# Mutating an antibody Fv against a bacterial BRCT domain

The target, a BRCT domain-containing protein from Marinilactibacillus psychrotolerans: MLKNEKVVFTGRLDSMTRTEAKHLILALKGSVQSSVSKSTTLLVVGKRTIDLFEQDSRPKKIKAAEELNSNGHHIKLINEKDLLTLVVDHLIRITVL

The starting antibody Fv: VH: QVQLQESGPGLVAPSQSLSITCTVSGFSLTNYDLNWVRQPPGKGLEWLGMISYLGRATYNSALKSRLSISKDNSKSQVFLKMNSLHTDDTARYYCAREDDEDEPYWGQGTTLTVSS VL: DIVLTQSPASLSASVGETVTITCRASGNIDGDLAWYQQKQGKSPQLLVYSASNLADGVPSRFSGSGSGTQYSLKINSLQPEDFGSYYCQHTYDPPYTFGGGTKLEIK

Structure prediction before any mutation:
Amino acid sequence: MLKNEKVVFTGRLDSMTRTEAKHLILALKGSVQSSVSKSTTLLVVGKRTIDLFEQDSRPKKIKAAEELNSNGHHIKLINEKDLLTLVVDHLIRITVL
Amino acid sequence: QVQLQESGPGLVAPSQSLSITCTVSGFSLTNYDLNWVRQPPGKGLEWLGMISYLGRATYNSALKSRLSISKDNSKSQVFLKMNSLHTDDTARYYCAREDDEDEPYWGQGTTLTVSS
Amino acid sequence: DIVLTQSPASLSASVGETVTITCRASGNIDGDLAWYQQKQGKSPQLLVYSASNLADGVPSRFSGSGSGTQYSLKINSLQPEDFGSYYCQHTYDPPYTFGGGTKLEIK
Repeated sequence: MLKNEKVVFTGRLDSMTRTEAKHLILALKGSVQSSVSKSTTLLVVGKRTIDLFEQDSRPKKIKAAEELNSNGHHIKLINEKDLLTLVVDHLIRITVL
Repeated sequence: QVQLQESGPGLVAPSQSLSITCTVSGFSLTNYDLNWVRQPPGKGLEWLGMISYLGRATYNSALKSRLSISKDNSKSQVFLKMNSLHTDDTARYYCAREDDEDEPYWGQGTTLTVSS
Repeated sequence: DIVLTQSPASLSASVGETVTITCRASGNIDGDLAWYQQKQGKSPQLLVYSASNLADGVPSRFSGSGSGTQYSLKINSLQPEDFGSYYCQHTYDPPYTFGGGTKLEIK
């Protein structure tokens, strides 16, 4: 169920833009946050460019989620396939209500 | 290193069309959205439109009937086209890679003057 | 379209003073607000993203705050290099509109 999920995106999705993904989550009664917080429940990790000049810097949102999780929070990191699976599962549940 | 450079005609007559090219380097247009912004002399910034990394364009509502944004990923180029130019379109035109998790980059801008 | 109303339109202040610039959105933007500084003849430079996060290299005398429709940029202990124009921009949903700008002049 996406209803109680507070979702943050990092990186790029192959199947849709960030704006499209945001509106998909909102349509399924979830919420979207622009940055990771103590209330965040899902971090959707899309593709990111491998940067040869990147020095000890994973995306700030992943670092923030890992820090919160090390302090007892439970932010679930999922990829695009996992997100789409959640959407499909949600829609299936609607068909049986 | 990330760079964006605008190039355009500089001076155009009213009623003609504008084409400005943003040439980028240091990143792939398949990974980033690109925005167009203009600034008339002595005035504020005006967002014109964008093209998403998937190639979908969105426009300023007041200008959308005159604007077209497209790109060529293989050439690392984004194109801004505007028809039916008026003297009010005189401005510095910027392309920008704006993002909430990566450092934003702006071009230096190119000046368009619309005059008879 | 979401309209950003920025105030004041212009402001004069002395070095060492603290100033606050506000940006009011016509609808909720959920903290998707950036602040830019623009010096004459230069491209805009990011100061604050996501309402309250300082961009890399921005002095700590700058701070952003706000939520919903009300946002502020505060500059503590003004320095001579802080004069110029300031713009808010939202990135909630396209169109990604800018505020009208604030021109900061140093007395």

The site spans target residues F9 to L26, which run from a strand through a loop into a helix, along with V32, S34, S35, K47, T49, K60 and K61. Numbering is sequential along each chain. All structures and mutation effects here come from computer modelling, not experiment. Each round is compared with the running best, initially the starting Fv, and carries forward only if predicted binding improves.

## Round 1

What do heavy-chain L54Y/R56S and light-chain Y92H do?

Prediction: Binding is greatly reduced, and no reliable pose emerges. Heavy-chain L54 had packed against target M16 and T17, and light-chain Y92 had a backbone hydrogen bond to target K22. Serine cannot replace the salt bridge from heavy-chain R56 to target E20, one possible cause.

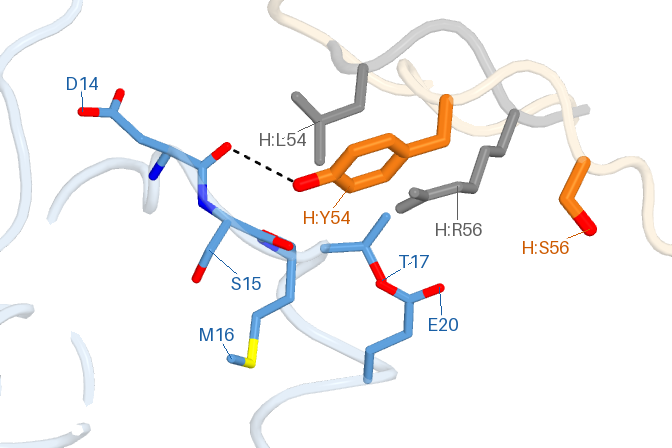
Heavy-chain L54Y/R56S near target M16, T17 and E20, with old side chains gray, new ones orange and target residues blue. In every panel, a dashed line is a polar contact in that particular model; a bond that most other predictions lack is treated as absent in the text.

## Round 2

How does the Fv fare with heavy-chain E101Q and light-chain Y96T?

Prediction: Binding is reduced. In CDR-H3, E101 hydrogen-bonds to target T10 and the G11 backbone and pairs with R18. Neutral glutamine gives these up and rests on target P59 and K60, suggesting that the charge matters. Light-chain position 96 also loses its faint contact with target T19.

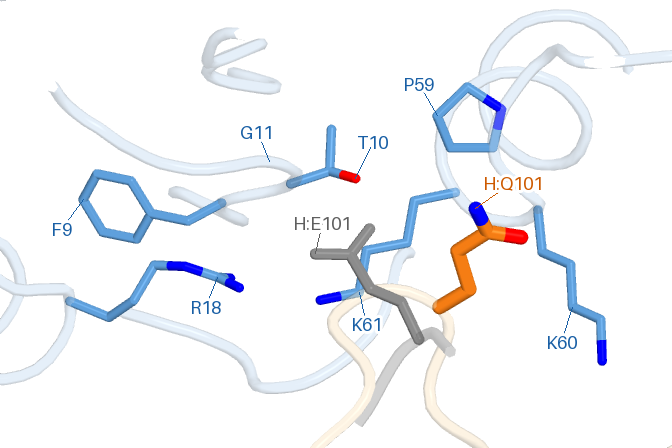
Heavy-chain E101Q with target T10, G11, R18, P59 and K60.

## Round 3

What follows from heavy-chain D100H/E101D and light-chain D30Y/Y92F?

Prediction: Binding is improved, and this becomes the running best. Heavy-chain H100 trades salt bridges with target R18 and K61 for packing on R18, while the shortened acid D101 pairs with both. Light-chain Y30 covers target L26 and V32, which aspartate had left alone, and F92 packs against K22 and L26. Burying this hydrophobic patch plausibly helps, though no mutation is tested alone.

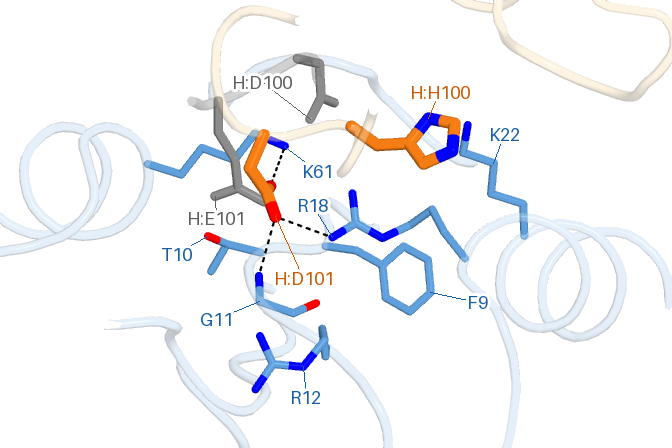
Heavy-chain D100H/E101D with target G11, R18 and K61.

## Round 4

What is the effect of heavy-chain T30Q/Y32Q/D101H and light-chain G31Y?

Prediction: Binding drops sharply, leaving the pose uncertain. Histidine removes the heavy-chain acid between target R18 and K61, a likely cost. Heavy-chain Y32 had also packed on target T49, and light-chain G31 had bonded to target S34 through its backbone.

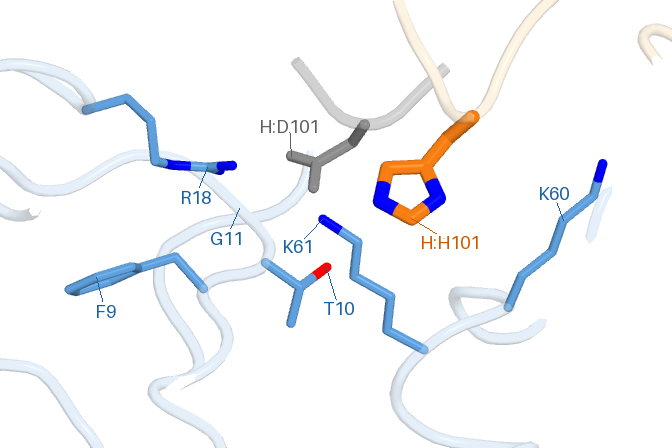
Heavy-chain D101H, laid onto the earlier design's pose, near target G11, R18 and K61.

## Round 5

What happens with heavy-chain N31S and light-chain Y30R/G31H/F92L?

Prediction: These mutations reduce binding. Light-chain R30 only grazes target L26 and V32, and L92 bonds to K22 through its backbone but no longer packs on L26. Heavy-chain S31 loses asparagine's hydrogen bond to target R12. New bonds to target T10 and S34 apparently fail to compensate.

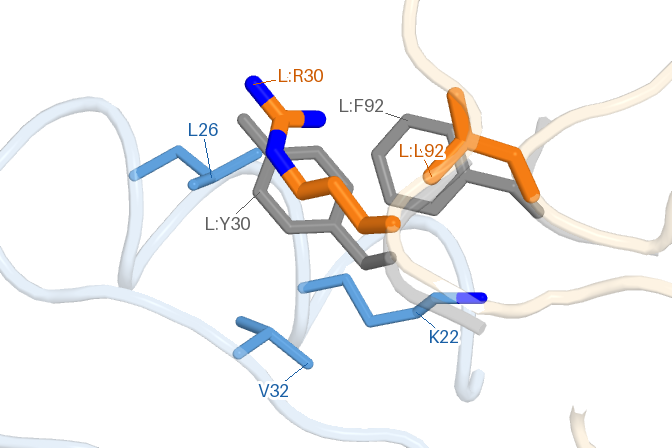
Light-chain Y30R/F92L beside target K22, L26 and V32.

## Round 6

What comes of heavy-chain D101R and light-chain Y30R/N53F?

Prediction: Binding is much reduced, with no dependable pose. Arginine at heavy-chain 101 would face target R18 and K61, so repulsion is a reasonable suspect. The light chain also gives up the ring that covered target L26 and V32 and the amide that bonded to S35.

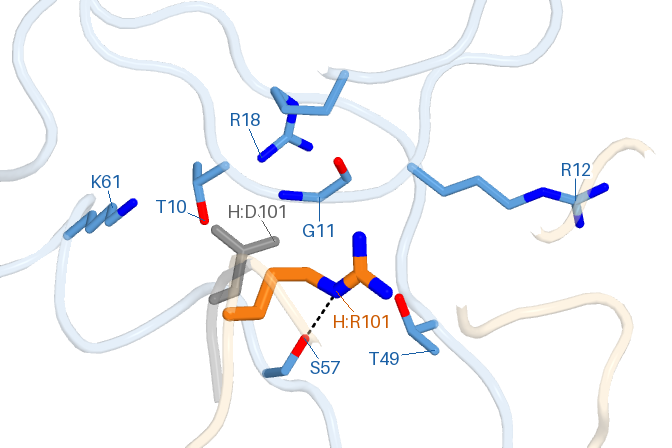
Heavy-chain D101R with target T10, R18 and K61.

## Round 7

How do heavy-chain R97K and light-chain F92L affect binding?

Prediction: They reduce it greatly. Neither side chain at heavy-chain 97 steadily touches the target. Light-chain L92 only brushes target T19 and K22, where phenylalanine had packed on K22 and L26. That loss may contribute, but the contacts do not explain why the fall exceeds that of round 5, which also includes F92L.

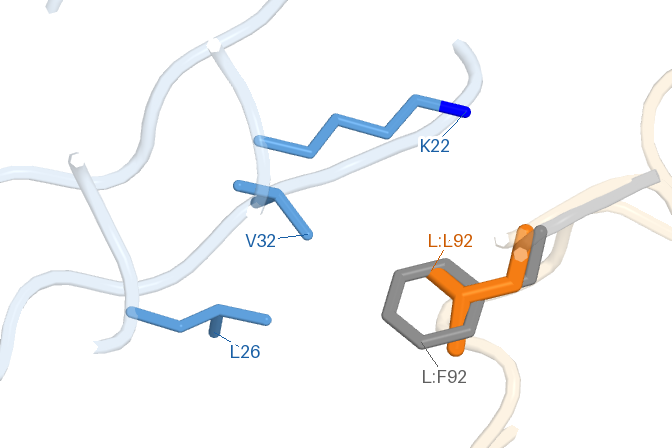
Light-chain F92L near target K22, L26 and V32.

## Round 8

What do light-chain G31Y/Y49S do?

Prediction: Binding is reduced. Light-chain position 31 keeps its backbone bond to target S34, an interaction that needs no particular side chain. In the framework, serine appears too short to make Y49's hydrogen bond to target K60. The bond from light-chain N53 to target S35 also disappears.

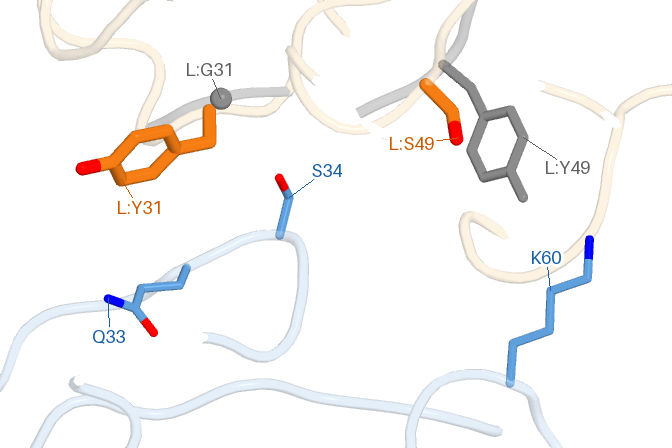
Light-chain G31Y/Y49S with target Q33, S34 and K60.

## Round 9

What about heavy-chain D101F with light-chain Y30W?

Prediction: There is a large reduction in binding, and the complex cannot be placed with confidence. Phenylalanine can neither pair with target R18 and K61 nor hydrogen-bond to G11, which probably hurts. Whether tryptophan suits target L26 and V32 remains open.

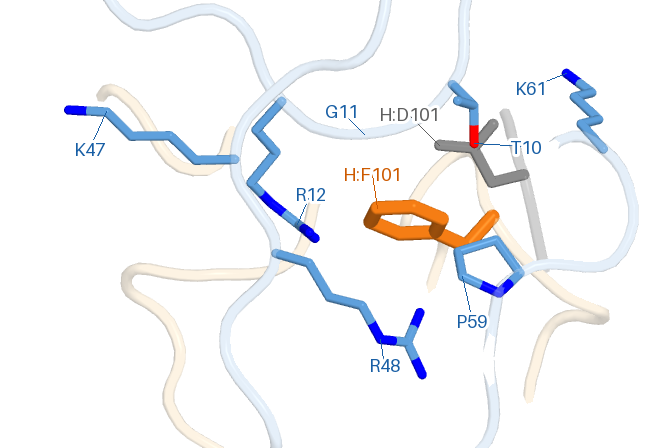
Heavy-chain D101F near target T10, G11 and K61.

## Round 10

What results from heavy-chain R97Y and light-chain P94S?

Prediction: Binding is essentially unchanged, so the running best stays. Heavy-chain 97 remains without a steady target contact. Light-chain S94 loses proline's packing on target T19, while heavy-chain D101 gains a hydrogen bond to target T10. These changes may be minor or may offset each other.

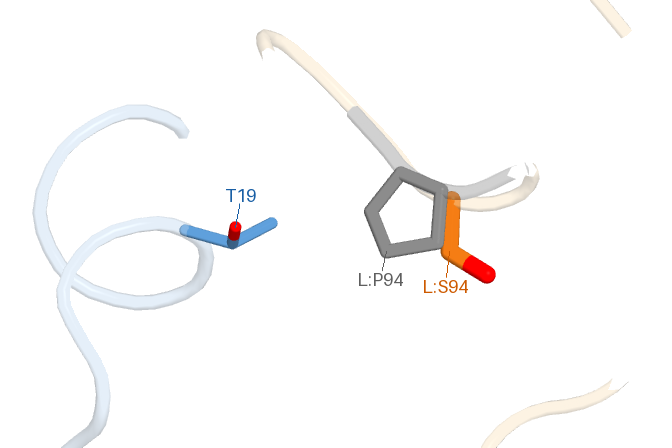
Light-chain P94S beside target T19.

## Round 11

How does the Fv respond to heavy-chain N31D and light-chain P94Y?

Prediction: Binding is improved, and both mutations carry forward. In CDR-H1, aspartate turns asparagine's hydrogen bond with target R12 into a salt bridge and also bonds to T49. Light-chain Y94 packs on target T19, as proline did, but offers a broader surface. Either could account for the gain.

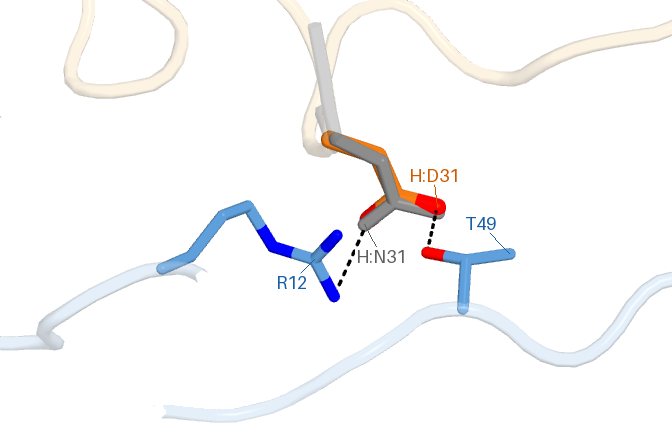
Heavy-chain N31D with target R12 and T49.

## Round 12

What is the effect of heavy-chain L54V/R56N and light-chain Y30I/Y49W?

Prediction: Binding falls steeply. Heavy-chain V54 no longer packs on target M16, and neutral N56 loses the salt bridge to target E20. Light-chain I30 reaches target V32 but not L26, while W49 drops the bond to K60. The cost may be spread across both chains.

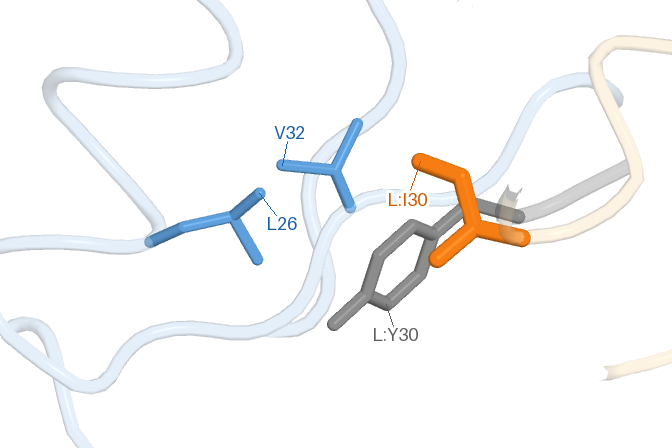
Light-chain Y30I against target L26 and V32.

## Round 13

What do heavy-chain D99E and light-chain Y30Q/G31K/Y94N do?

Prediction: Binding is strongly reduced. Two light-chain tyrosines become smaller amides, giving up packing on target L26, V32 and T19, which likely matters. Light-chain K31 keeps the backbone bond to target S34, and heavy-chain E99 finds no steady partner.

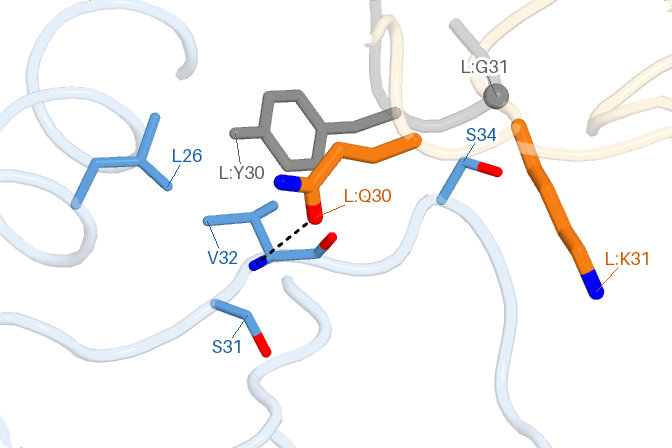
Light-chain Y30Q/G31K near target L26, V32 and S34.

## Round 14

What happens with heavy-chain S52G and light-chain D32S/Y49R/Y96D?

Prediction: A large drop in binding follows. Light-chain S32 loses the salt bridge to target K22, and R49 puts a positive charge beside target K60 in place of a hydrogen bond. Both changes seem ill suited to these lysines. Light-chain D96 also loses tyrosine's bond to target T19.

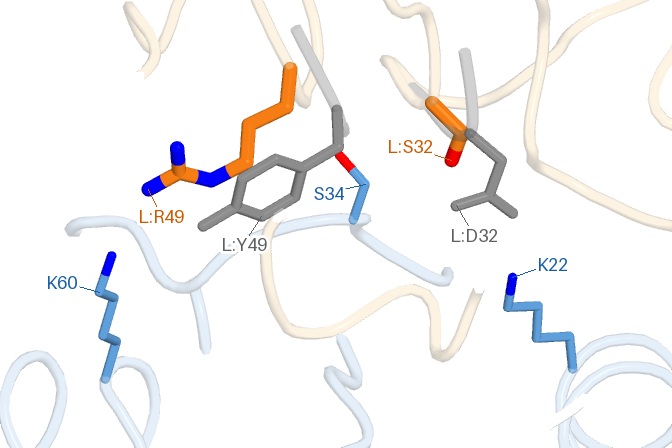
Light-chain D32S/Y49R with target K22, S34 and K60.

## Round 15

What follows from heavy-chain Y53H/D102G and light-chain Y96R?

Prediction: Binding is improved, giving a new running best. Heavy-chain H53 bonds to the backbone of target L13 and D14, where tyrosine bonded to L13 and M16, and packs on T17 instead of R12. Heavy-chain Y32 now engages target R12, while D31 trades its salt bridge there for a backbone bond. The smaller ring may permit this rearrangement. Light-chain R96 preserves the bond to target T19, and heavy-chain 102 has no steady contact before or after, so credit is uncertain.

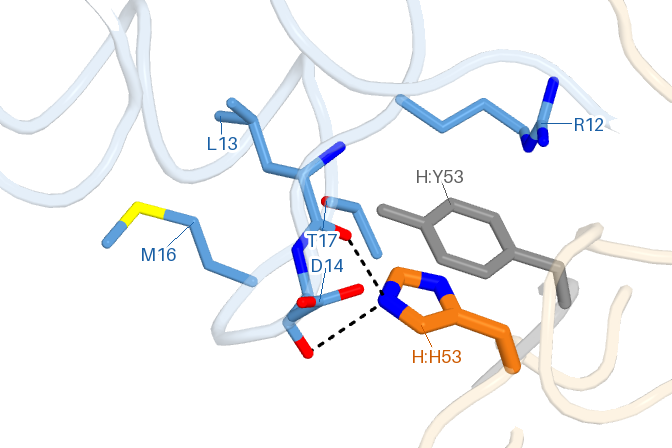
Heavy-chain Y53H along target R12, L13, D14, M16 and T17.

## Round 16

How do heavy-chain T58S/H100D and light-chain D32E/T91F fare?

Prediction: They reduce binding. Heavy-chain D100 gains a salt bridge to target R48 but gives up histidine's packing on R18. Light-chain E32 still pairs with target K22, whereas F91 loses the backbone bond to T19. Heavy-chain Y32 also lets go of target R12. An extra charge pair seems insufficient to cover these losses.

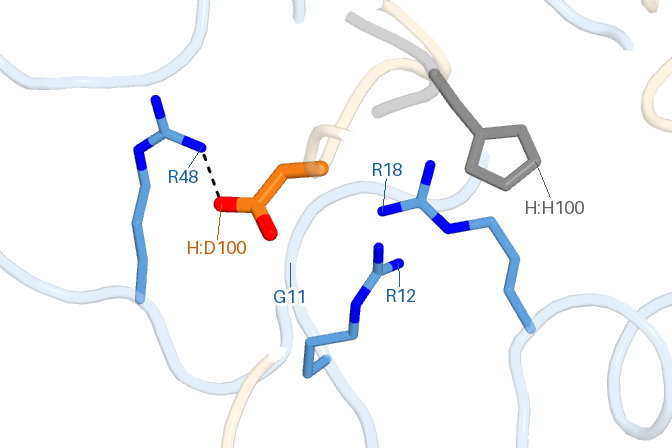
Heavy-chain H100D near target G11, R18 and R48, with the old binder laid onto the new pose.

## Round 17

What comes of heavy-chain Y32L and light-chain Y49D/D56A/F92T?

Prediction: Binding is reduced. Heavy-chain L32 packs on target T49 but lacks a hydroxyl to bond to it or to R12. Light-chain A56 loses the salt bridge to target K60, and D49 does not replace it. Light-chain T92 keeps its backbone bond to target H23 but stops packing on H23 and L26. Any of these could contribute.

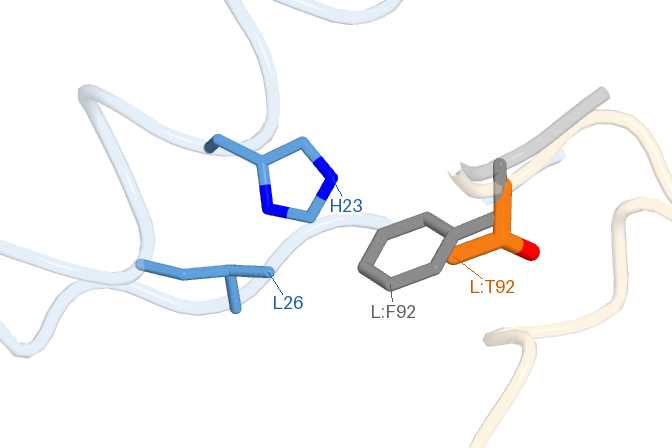
Light-chain F92T beside target H23 and L26.

## Round 18

What do heavy-chain D31S/L54W do?

Prediction: Binding is again reduced. Serine loses aspartate's salt bridge to target K47 and its backbone bond to R12, and neighbouring heavy-chain Y32 releases R12 too. Tryptophan only skims the target around M16, as leucine did, so its bulk appears to add little.

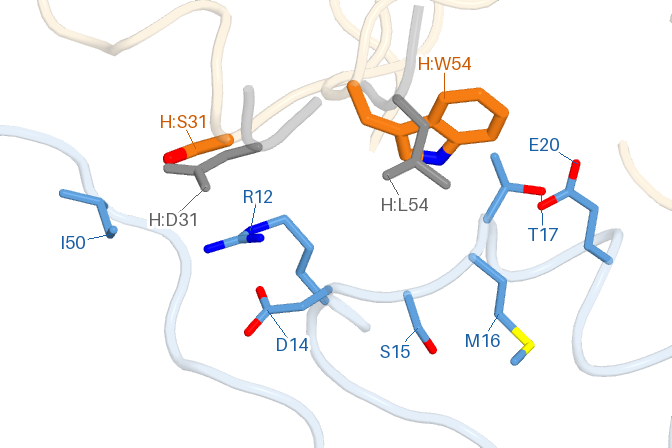
Heavy-chain D31S/L54W near target R12, M16, T17 and E20.

## The final design and what the target wants

The overall best comes from round 15 and carries heavy-chain N31D/Y53H/D100H/E101D/D102G and light-chain D30Y/Y92F/P94Y/Y96R. Its predicted binding is greatly improved over the start, and its modelled interface is confident.

The final sequence: VH: QVQLQESGPGLVAPSQSLSITCTVSGFSLTDYDLNWVRQPPGKGLEWLGMISHLGRATYNSALKSRLSISKDNSKSQVFLKMNSLHTDDTARYYCAREDHDGEPYWGQGTTLTVSS VL: DIVLTQSPASLSASVGETVTITCRASGNIYGDLAWYQQKQGKSPQLLVYSASNLADGVPSRFSGSGSGTQYSLKINSLQPEDFGSYYCQHTFDYPRTFGGGTKLEIK

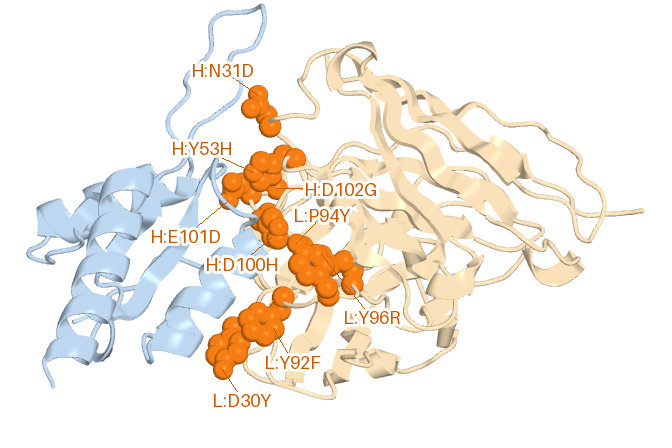
The final complex, with the target pale blue, the binder pale orange and side chains that differ from the start as orange spheres.

Because every round combines mutations, these preferences are inferences. The predictions favor acids facing the target's basic residues: heavy-chain D101 at R18 and K61, heavy-chain D31 at K47, and light-chain D32 and D56 at K22 and K60. Target E20 calls for the opposite charge, supplied by heavy-chain R56.

They also favor rings. Light-chain Y30 and F92 cover target H23, L26 and V32, and light-chain Y94 lies on T19, beside a hydrogen bond from light-chain R96. Heavy-chain H100 packs on target R18, while heavy-chain Y32 and H53 combine packing with hydrogen bonds along the target's R12 loop.

The modelled results argue against a neutral or positive residue at heavy-chain 101, removing the charge at heavy-chain 56, placing a positive charge beside target K60, and replacing the aromatics at light-chain 30 and 92 with non-aromatic side chains.